# Designing a minibinder against an antitoxin SocA-like Panacea domain-containing protein

Target: MKYSAIAIANAFIEQANNGKINNLTPMKLQKLMFFAQSWHLKSTNMPLFDGNFERWQYGPVLPEIYHEFKKFGYRSIHELGSNMWNEFHKIDTYDYQVTEFLKQIVDAYGNYTGTELSWMTHQPETAWSNGQLGTIINSQDMINGKV

Starting binder: MKEKIDEVIDKVVETIKEEENSDKIKDIVIDGLEFIKNEKDEERKRFYQDFLLEELSEQGLKPIPKLLDEAFELADKSGDLVEVLEKLLKKLKQ

This is the structural model for those sequences.
Amino acid sequence: MKYSAIAIANAFIEQANNGKINNLTPMKLQKLMFFAQSWHLKSTNMPLFDGNFERWQYGPVLPEIYHEFKKFGYRSIHELGSNMWNEFHKIDTYDYQVTEFLKQIVDAYGNYTGTELSWMTHQPETAWSNGQLGTIINSQDMINGKV
Amino acid sequence: MKEKIDEVIDKVVETIKEEENSDKIKDIVIDGLEFIKNEKDEERKRFYQDFLLEELSEQGLKPIPKLLDEAFELADKSGDLVEVLEKLLKKLKQ
């Protein structure tokens, strides 16, 4: 099962708008999406959404999602995003399995700050730590890495 | 424009030095500014600017991230980002 990255980003933003995530900045969105993809890969060996995370100085970043939401700077995101063709994508309203999975991600990580989540990705044996800055974090890295 | 940028730079540095934990705050800002300066990709530079501002905001240092963001915006408008970063670093390391 595979969604667009923007559909998953919008699912997190909807949870933040419903008060389930404190201070969902562009940075924090990146980390929540990274942890969601990592756990989904570990559980199913399949990605939840498309796109490749890169190793930036402060942790994993999916550049196309950062590009859409960087206008919020260091402040909370409060608008849904679109892809580079200006299309709004959302998860299927009746996809209860993915909806419940994302709630579990929010329960586990949603109360950490963006910089705390960044620090967690820098720990030894994480997917980010197992490669050099500027490189892609592949699916096997995320399956094997600590979360 | 340069006079205004210099005034904001001085206010950032002064506000940091007035904090009780100024040495720790200086270290955070210096490290962040060095990463921004040394990064060649413009989009990653902007990400590192926002990360530094977010980190300072999480420390409860409300005036500092606002002032520093103003310095970044003025630097972007004038095309002087590297010069502003170097001035900030020089004054903070004094």

Every structure and effect described here is computed rather than measured.

## Along the binder's third helix

If you try lysine 17 to glycine and glutamate 54 to alanine in the binder, what would you anticipate? A decline in predicted binding. Position 17, in helix 1, has no steady target contact either way. Glu54, in helix 3, hydrogen bonds to target Thr25 and rests against Met27, while alanine only grazes the surface. Binder Glu58 also loses hydrogen bonds. Either substitution could be responsible, since glycine can destabilize a helix.

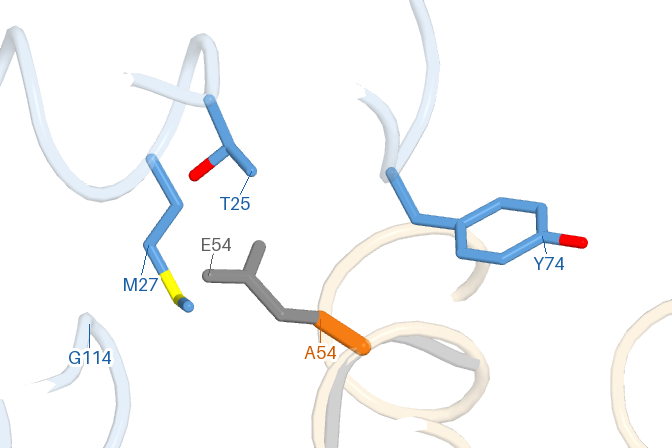
Glutamate 54 to alanine near target Thr25 and Met27, with the old side chain gray, the new one orange and target residues blue. Throughout, dashed lines are the polar contacts of just the one model drawn; the text counts only contacts that most of the models share.

Is phenylalanine 47 to leucine with aspartate 69 to asparagine worth synthesizing, judging by predicted affinity? No, it is predicted to bind far worse. The Phe47 ring lies against target Met27, Trp56, Tyr58, Val61 and Tyr66, and leucine reaches only Trp56 and Tyr66. Asn69, in helix 4, gains contact with target Tyr74, so an underfilled pocket at 47 seems the likelier cause.

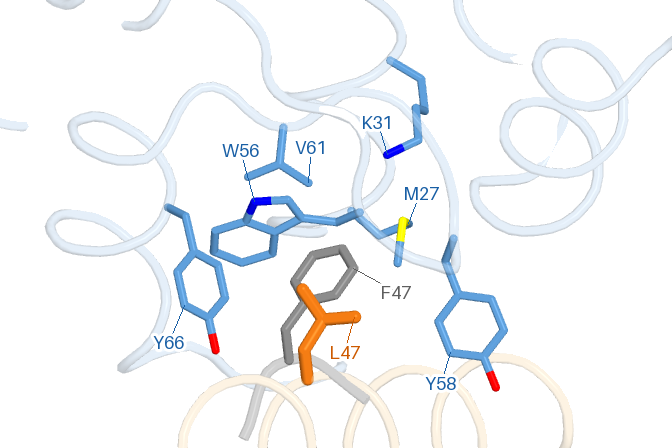
Phenylalanine 47 to leucine among target Met27, Trp56, Tyr58, Val61 and Tyr66.

What is the verdict on glutamate 43 to aspartate with leucine 53 to methionine? Favorable: stronger binding is predicted. The shorter Asp43 keeps the salt bridge to target Lys70 and the hydrogen bond to His67, while its packing shifts from Tyr66 to His67. Met53 meets target Tyr74 as leucine does. The shorter acid may fit better, though the trial cannot divide the credit. Both substitutions enter the incumbent, the best design so far and the basis for each comparison.

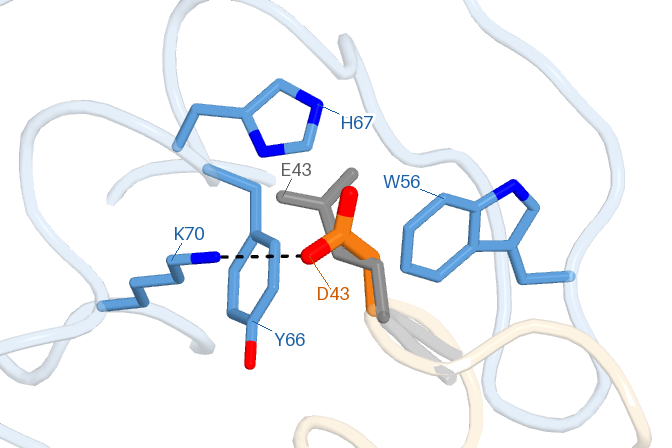
Glutamate 43 to aspartate beside target Tyr66, His67 and Lys70.

Does arginine 44 to valine with aspartate 50 to leucine gain or lose affinity? It is predicted to lose a great deal. Val44 still touches target Trp56, and Leu50 adds target Met27 to its contact with Gly73, but binder Asp43 loses its hydrogen bond to target His67. The added hydrophobic contact apparently cannot make up for removing two charged side chains.

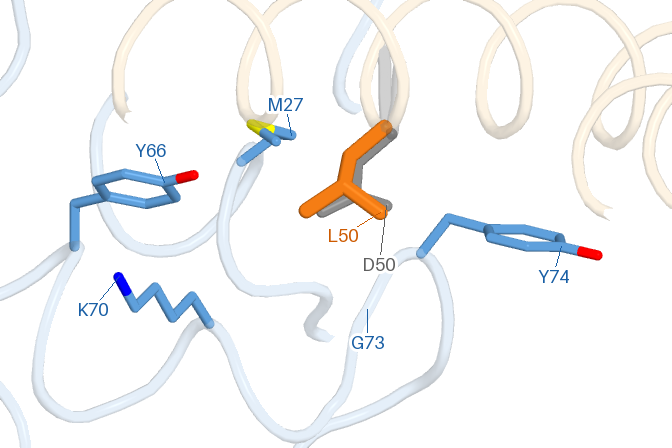
Aspartate 50 to leucine near target Met27 and Gly73.

If you introduce phenylalanine 47 to tyrosine and glutamate 54 to glycine, does predicted binding go down? No, it goes up, and both are carried forward. Tyr47 keeps most of the pocket contacts and adds a hydrogen bond to target Lys31, while binder Asp43 takes over the backbone hydrogen bond to target Tyr66. Gly54 gives up target Thr25 and Met27, so those contacts appear dispensable here. Neither substitution can claim the gain alone.

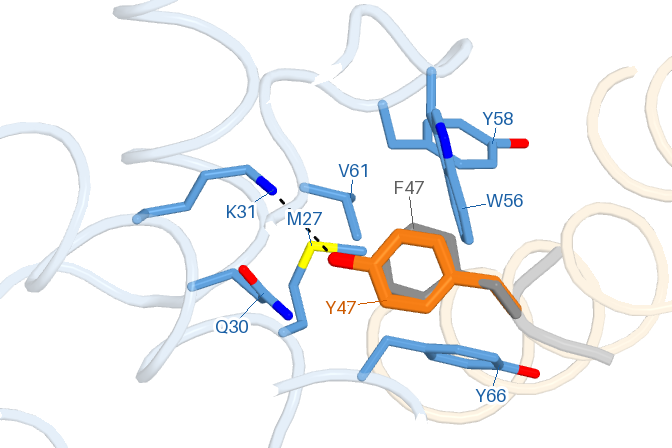
Phenylalanine 47 to tyrosine among target Met27, Lys31, Trp56 and Tyr66.

## The aromatic cluster and the surrounding scaffold

What would you expect from tyrosine 48 to phenylalanine with aspartate 50 to glutamate? A steep decline in predicted binding. Phe48 still lies against target Gln57 and Tyr58 but has no hydroxyl to bond with the Gln57 backbone. Glu50 keeps its contact with target Gly73, and binder Tyr47 loses its bond to target Lys31. The missing hydroxyl is a plausible cause, though the longer acid may contribute.

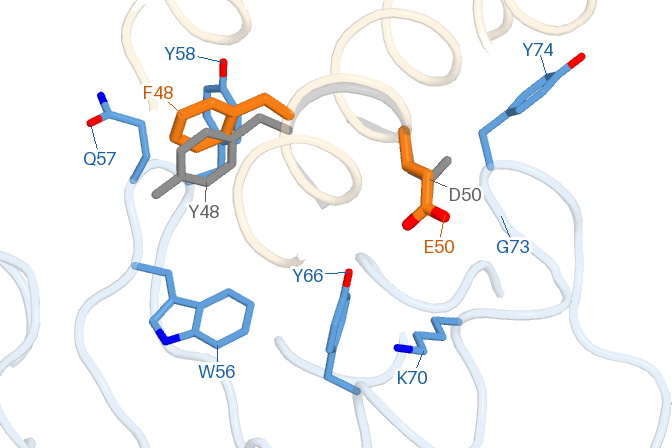
Tyrosine 48 to phenylalanine and aspartate 50 to glutamate, with target Gln57, Tyr58 and Gly73.

Would phenylalanine 35 to leucine with tyrosine 47 to methionine be worth making? No, it is predicted to bind worse. Leu35, in helix 2, keeps its contacts with target Gln57 and Tyr58. Met47 touches the same pocket residues as tyrosine, trading the bond to target Lys31 for a backbone bond to Tyr66. As leucine's result at 47 also suggests, this pocket may prefer a rigid ring.

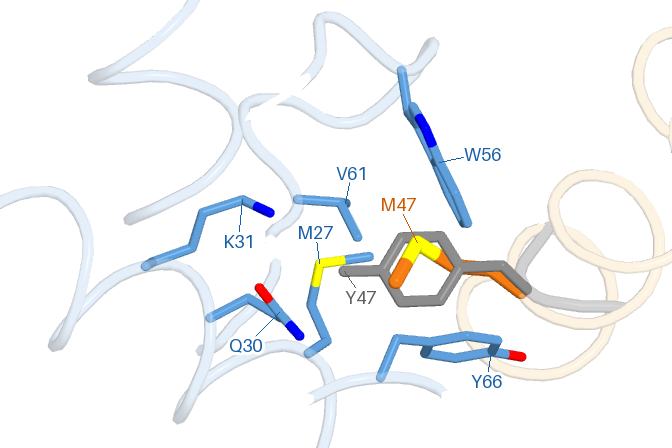
Tyrosine 47 to methionine among target Met27, Lys31, Trp56, Val61 and Tyr66.

How does glutamate 20 to proline fare? It is indifferent, with no real change predicted, and the incumbent stays. This binder loop position makes no steady target contact with either residue, and loops often accommodate proline's constrained backbone.

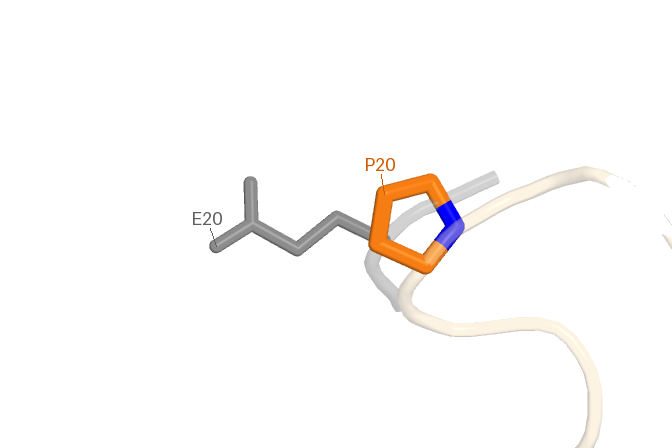
Glutamate 20 to proline, with no target residue close enough to draw.

## Polar contacts around the interface

Is affinity gained or lost with arginine 44 to phenylalanine and glutamate 58 to serine? Much of it is lost in the prediction. Glu58 hydrogen bonds to target Thr113 and Thr115 and to the backbone of Gly114 and Thr115. The short, neutral serine merely touches Thr113. Phe44 stays against target Trp56, but binder Tyr47 and Tyr48 lose their bonds to target Lys31 and Gln57. Both substitutions may do harm.

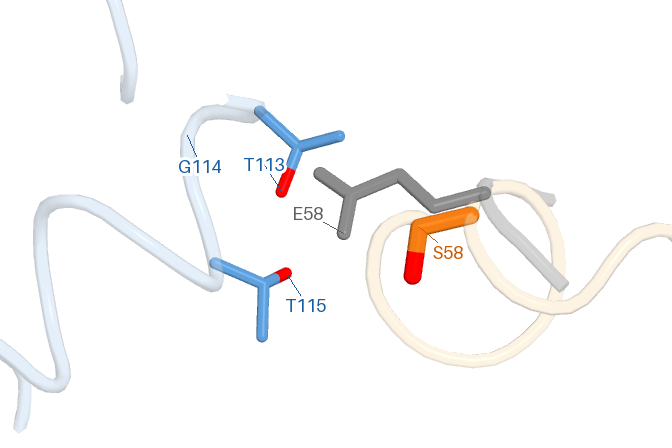
Glutamate 58 to serine beside target Thr113, Gly114 and Thr115.

If you change aspartate 50 to lysine, does predicted binding go down? Yes, it drops. Lys50 still touches target Gly73, but two salt bridges vanish: binder Asp43 to target Lys70, and binder Asp69 to target Arg75. A positive charge probably suits this basic stretch of the target poorly.

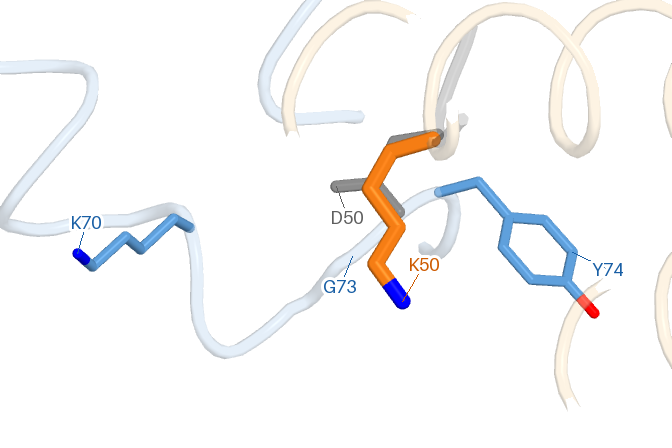
Aspartate 50 to lysine near target Lys70, Gly73 and Tyr74.

What would you anticipate from glycine 32 to asparagine with arginine 44 to isoleucine? A large decline in predicted binding. Asn32, in helix 2, gains a hydrogen bond to target Tyr58, which glycine only brushes, and Ile44 remains against target Trp56. These contacts do not explain the loss. Arginine can lay its positive charge over a tryptophan ring, which no hydrophobic replacement reproduces, though Asn32 could also crowd the interface.

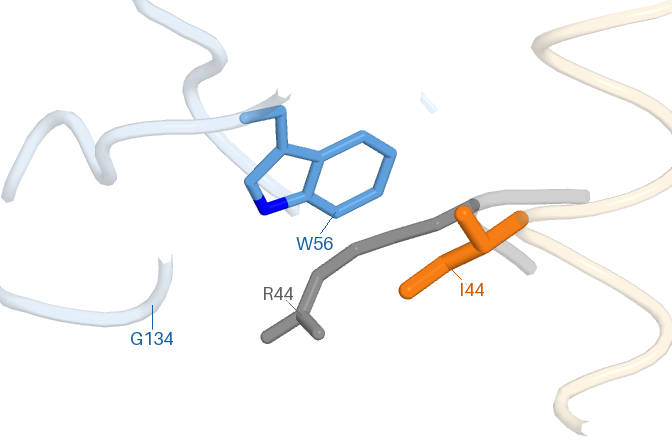
Arginine 44 to isoleucine, with target Trp56 and Gly134.

Is glycine 54 to threonine with glutamate 58 to aspartate worth synthesizing? No, weaker binding is expected. Thr54 only skims target Thr25, Tyr74 and Thr115. Asp58 keeps its bonds to target Thr115 but loses those to Thr113 and the Gly114 backbone. Together with the serine result, this suggests the site needs glutamate's reach, although Thr54 may share the blame.

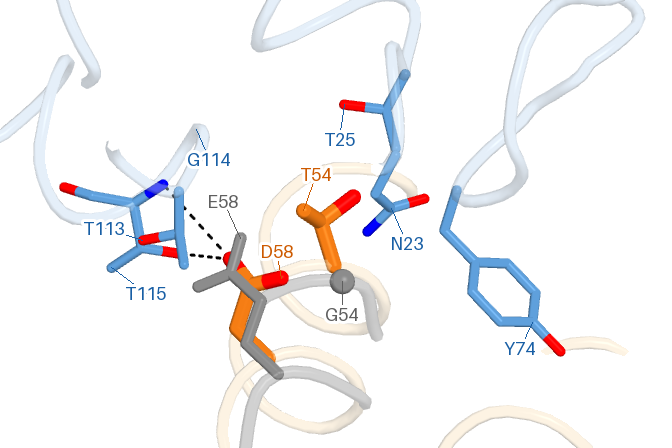
Glutamate 58 to aspartate and glycine 54 to threonine, with target Thr25, Tyr74, Thr113, Gly114 and Thr115.

## The target's Trp56 and Tyr74 loops

What is the verdict on phenylalanine 35 to valine? Favorable: predicted binding strengthens, and Val35 joins the incumbent. Valine keeps the contacts with target Gln57 and Tyr58, while binder Tyr48 gains one with target Trp56. The smaller side chain may give Tyr48 room to settle. Leucine here accompanies a decline, but its pairing with Met47 hides its own effect.

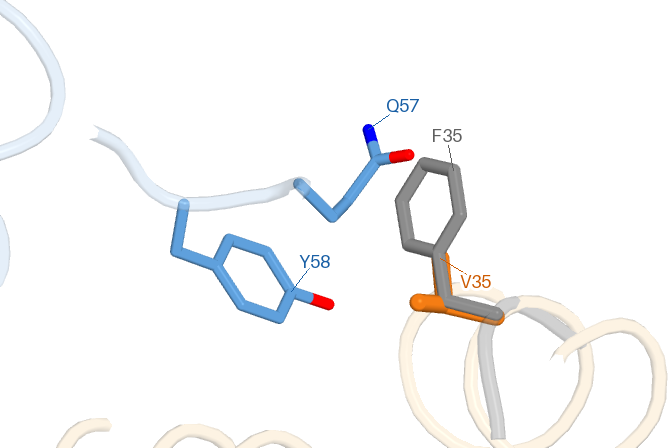
Phenylalanine 35 to valine beside target Gln57 and Tyr58.

Does asparagine 21 to aspartate with serine 57 to aspartate gain or lose affinity? Neither; predicted affinity is about the same, and the incumbent stays. Position 21 sits in a binder loop with no steady target contact. Asp57 rests on target Tyr74 as serine does, and its charge finds no new partner.

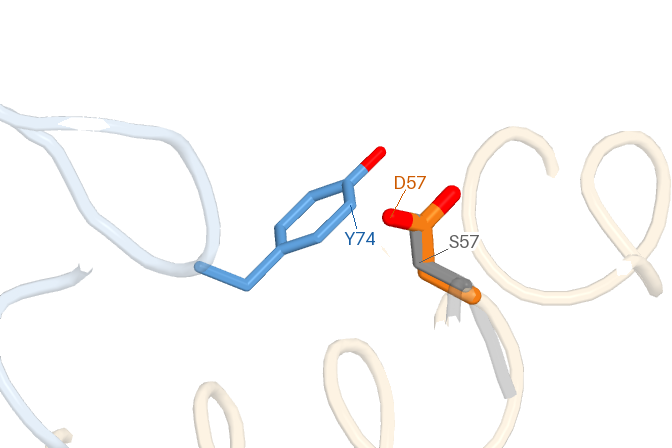
Serine 57 to aspartate beside target Tyr74.

If you introduce methionine 53 to leucine and proline 65 to alanine, does predicted binding fall? No, it holds steady, leaving the incumbent in place. Leu53 preserves the contact with target Tyr74, while Ala65, in helix 4, largely gives up proline's contact with that ring. This patch seems tolerant, which hints that the earlier gain with Met53 owes more to Asp43.

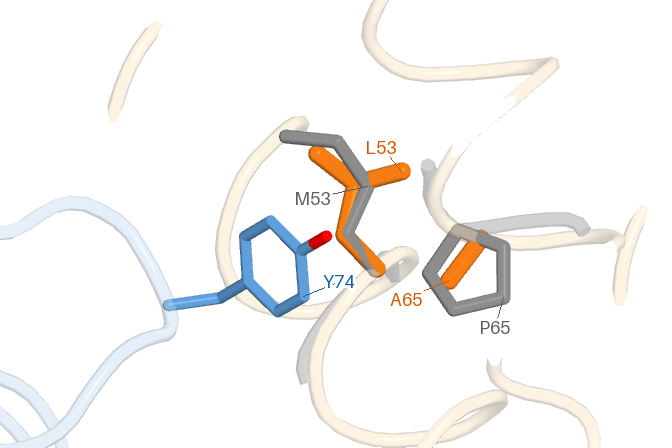
Methionine 53 to leucine and proline 65 to alanine around target Tyr74.

What would you expect from arginine 44 to leucine with phenylalanine 51 to leucine? A sharp decline in predicted binding. Phe51 spans target Met27, Tyr58, Thr115 and Ser118, and leucine reaches only the first two. Leu44 still touches target Trp56, but binder Tyr47 loses target Met27 and Lys31. Both the lost ring and the lost arginine are plausible causes.

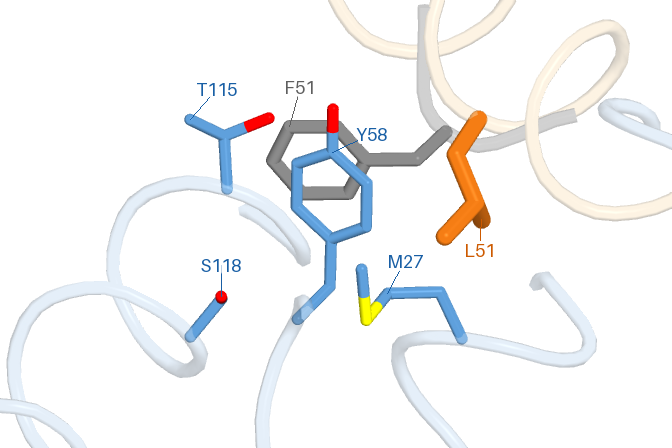
Phenylalanine 51 to leucine among target Met27, Tyr58, Thr115 and Ser118.

Is tyrosine 47 to phenylalanine with lysine 66 to alanine worth making? Probably not; predicted binding looks unchanged. Phe47 keeps the pocket contacts without the hydrogen bond to target Lys31, and binder position 66, in helix 4, only grazes target Tyr74 either way. The ring therefore seems to matter more than its hydroxyl, so the earlier gain with Tyr47 may owe something to Gly54.

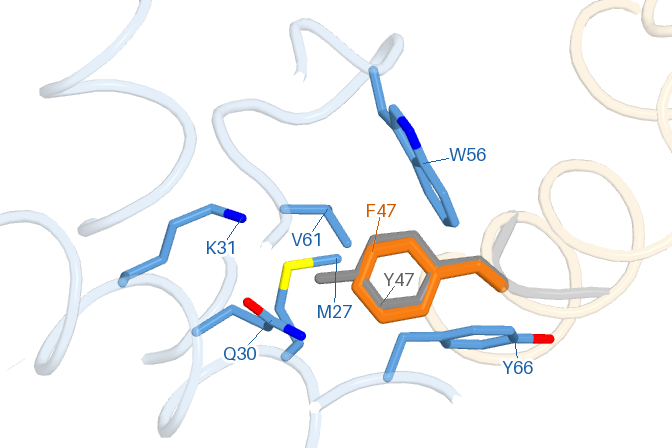
Tyrosine 47 to phenylalanine among target Met27, Lys31, Trp56, Val61 and Tyr66.

## What the target wants from a binder

The best design carries Val35, Asp43, Tyr47, Met53 and Gly54. It is predicted to bind far better than the starting binder, with a confidently modelled interface.

Final binder: MKEKIDEVIDKVVETIKEEENSDKIKDIVIDGLEVIKNEKDEDRKRYYQDFLMGELSEQGLKPIPKLLDEAFELADKSGDLVEVLEKLLKKLKQ

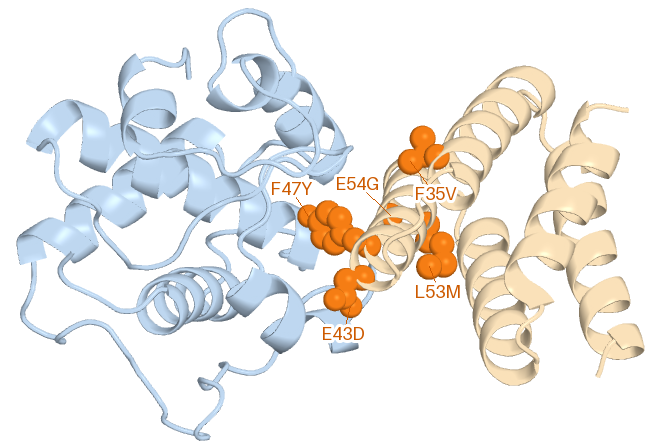
The final complex, with the target pale blue, the binder pale orange and side chains that differ from the start as orange spheres.

The predictions favor an interface carried by binder helix 3, with three aromatic rings at its center. Tyrosine or phenylalanine at 47 fills the pocket lined by target Met27, Trp56, Val61 and Tyr66. Tyrosine at 48 bonds to the target's Gln57 backbone, and phenylalanine at 51 reaches from target Met27 to Ser118.

Around these, they favor arginine at 44 against target Trp56, glutamate at 58 for target Thr113 to Thr115, and aspartates at 43 and 50 near target Tyr66 and Gly73. Valine is preferred to phenylalanine at 35, and glycine serves at 54. The binder positions around target Tyr74 appear more forgiving.

The predictions argue against aliphatic replacements at 47 or 51, hydrophobic residues at 44, shorter side chains at 58 and a positive charge at 50. Only the last is tested alone, so the others remain inferences from paired substitutions.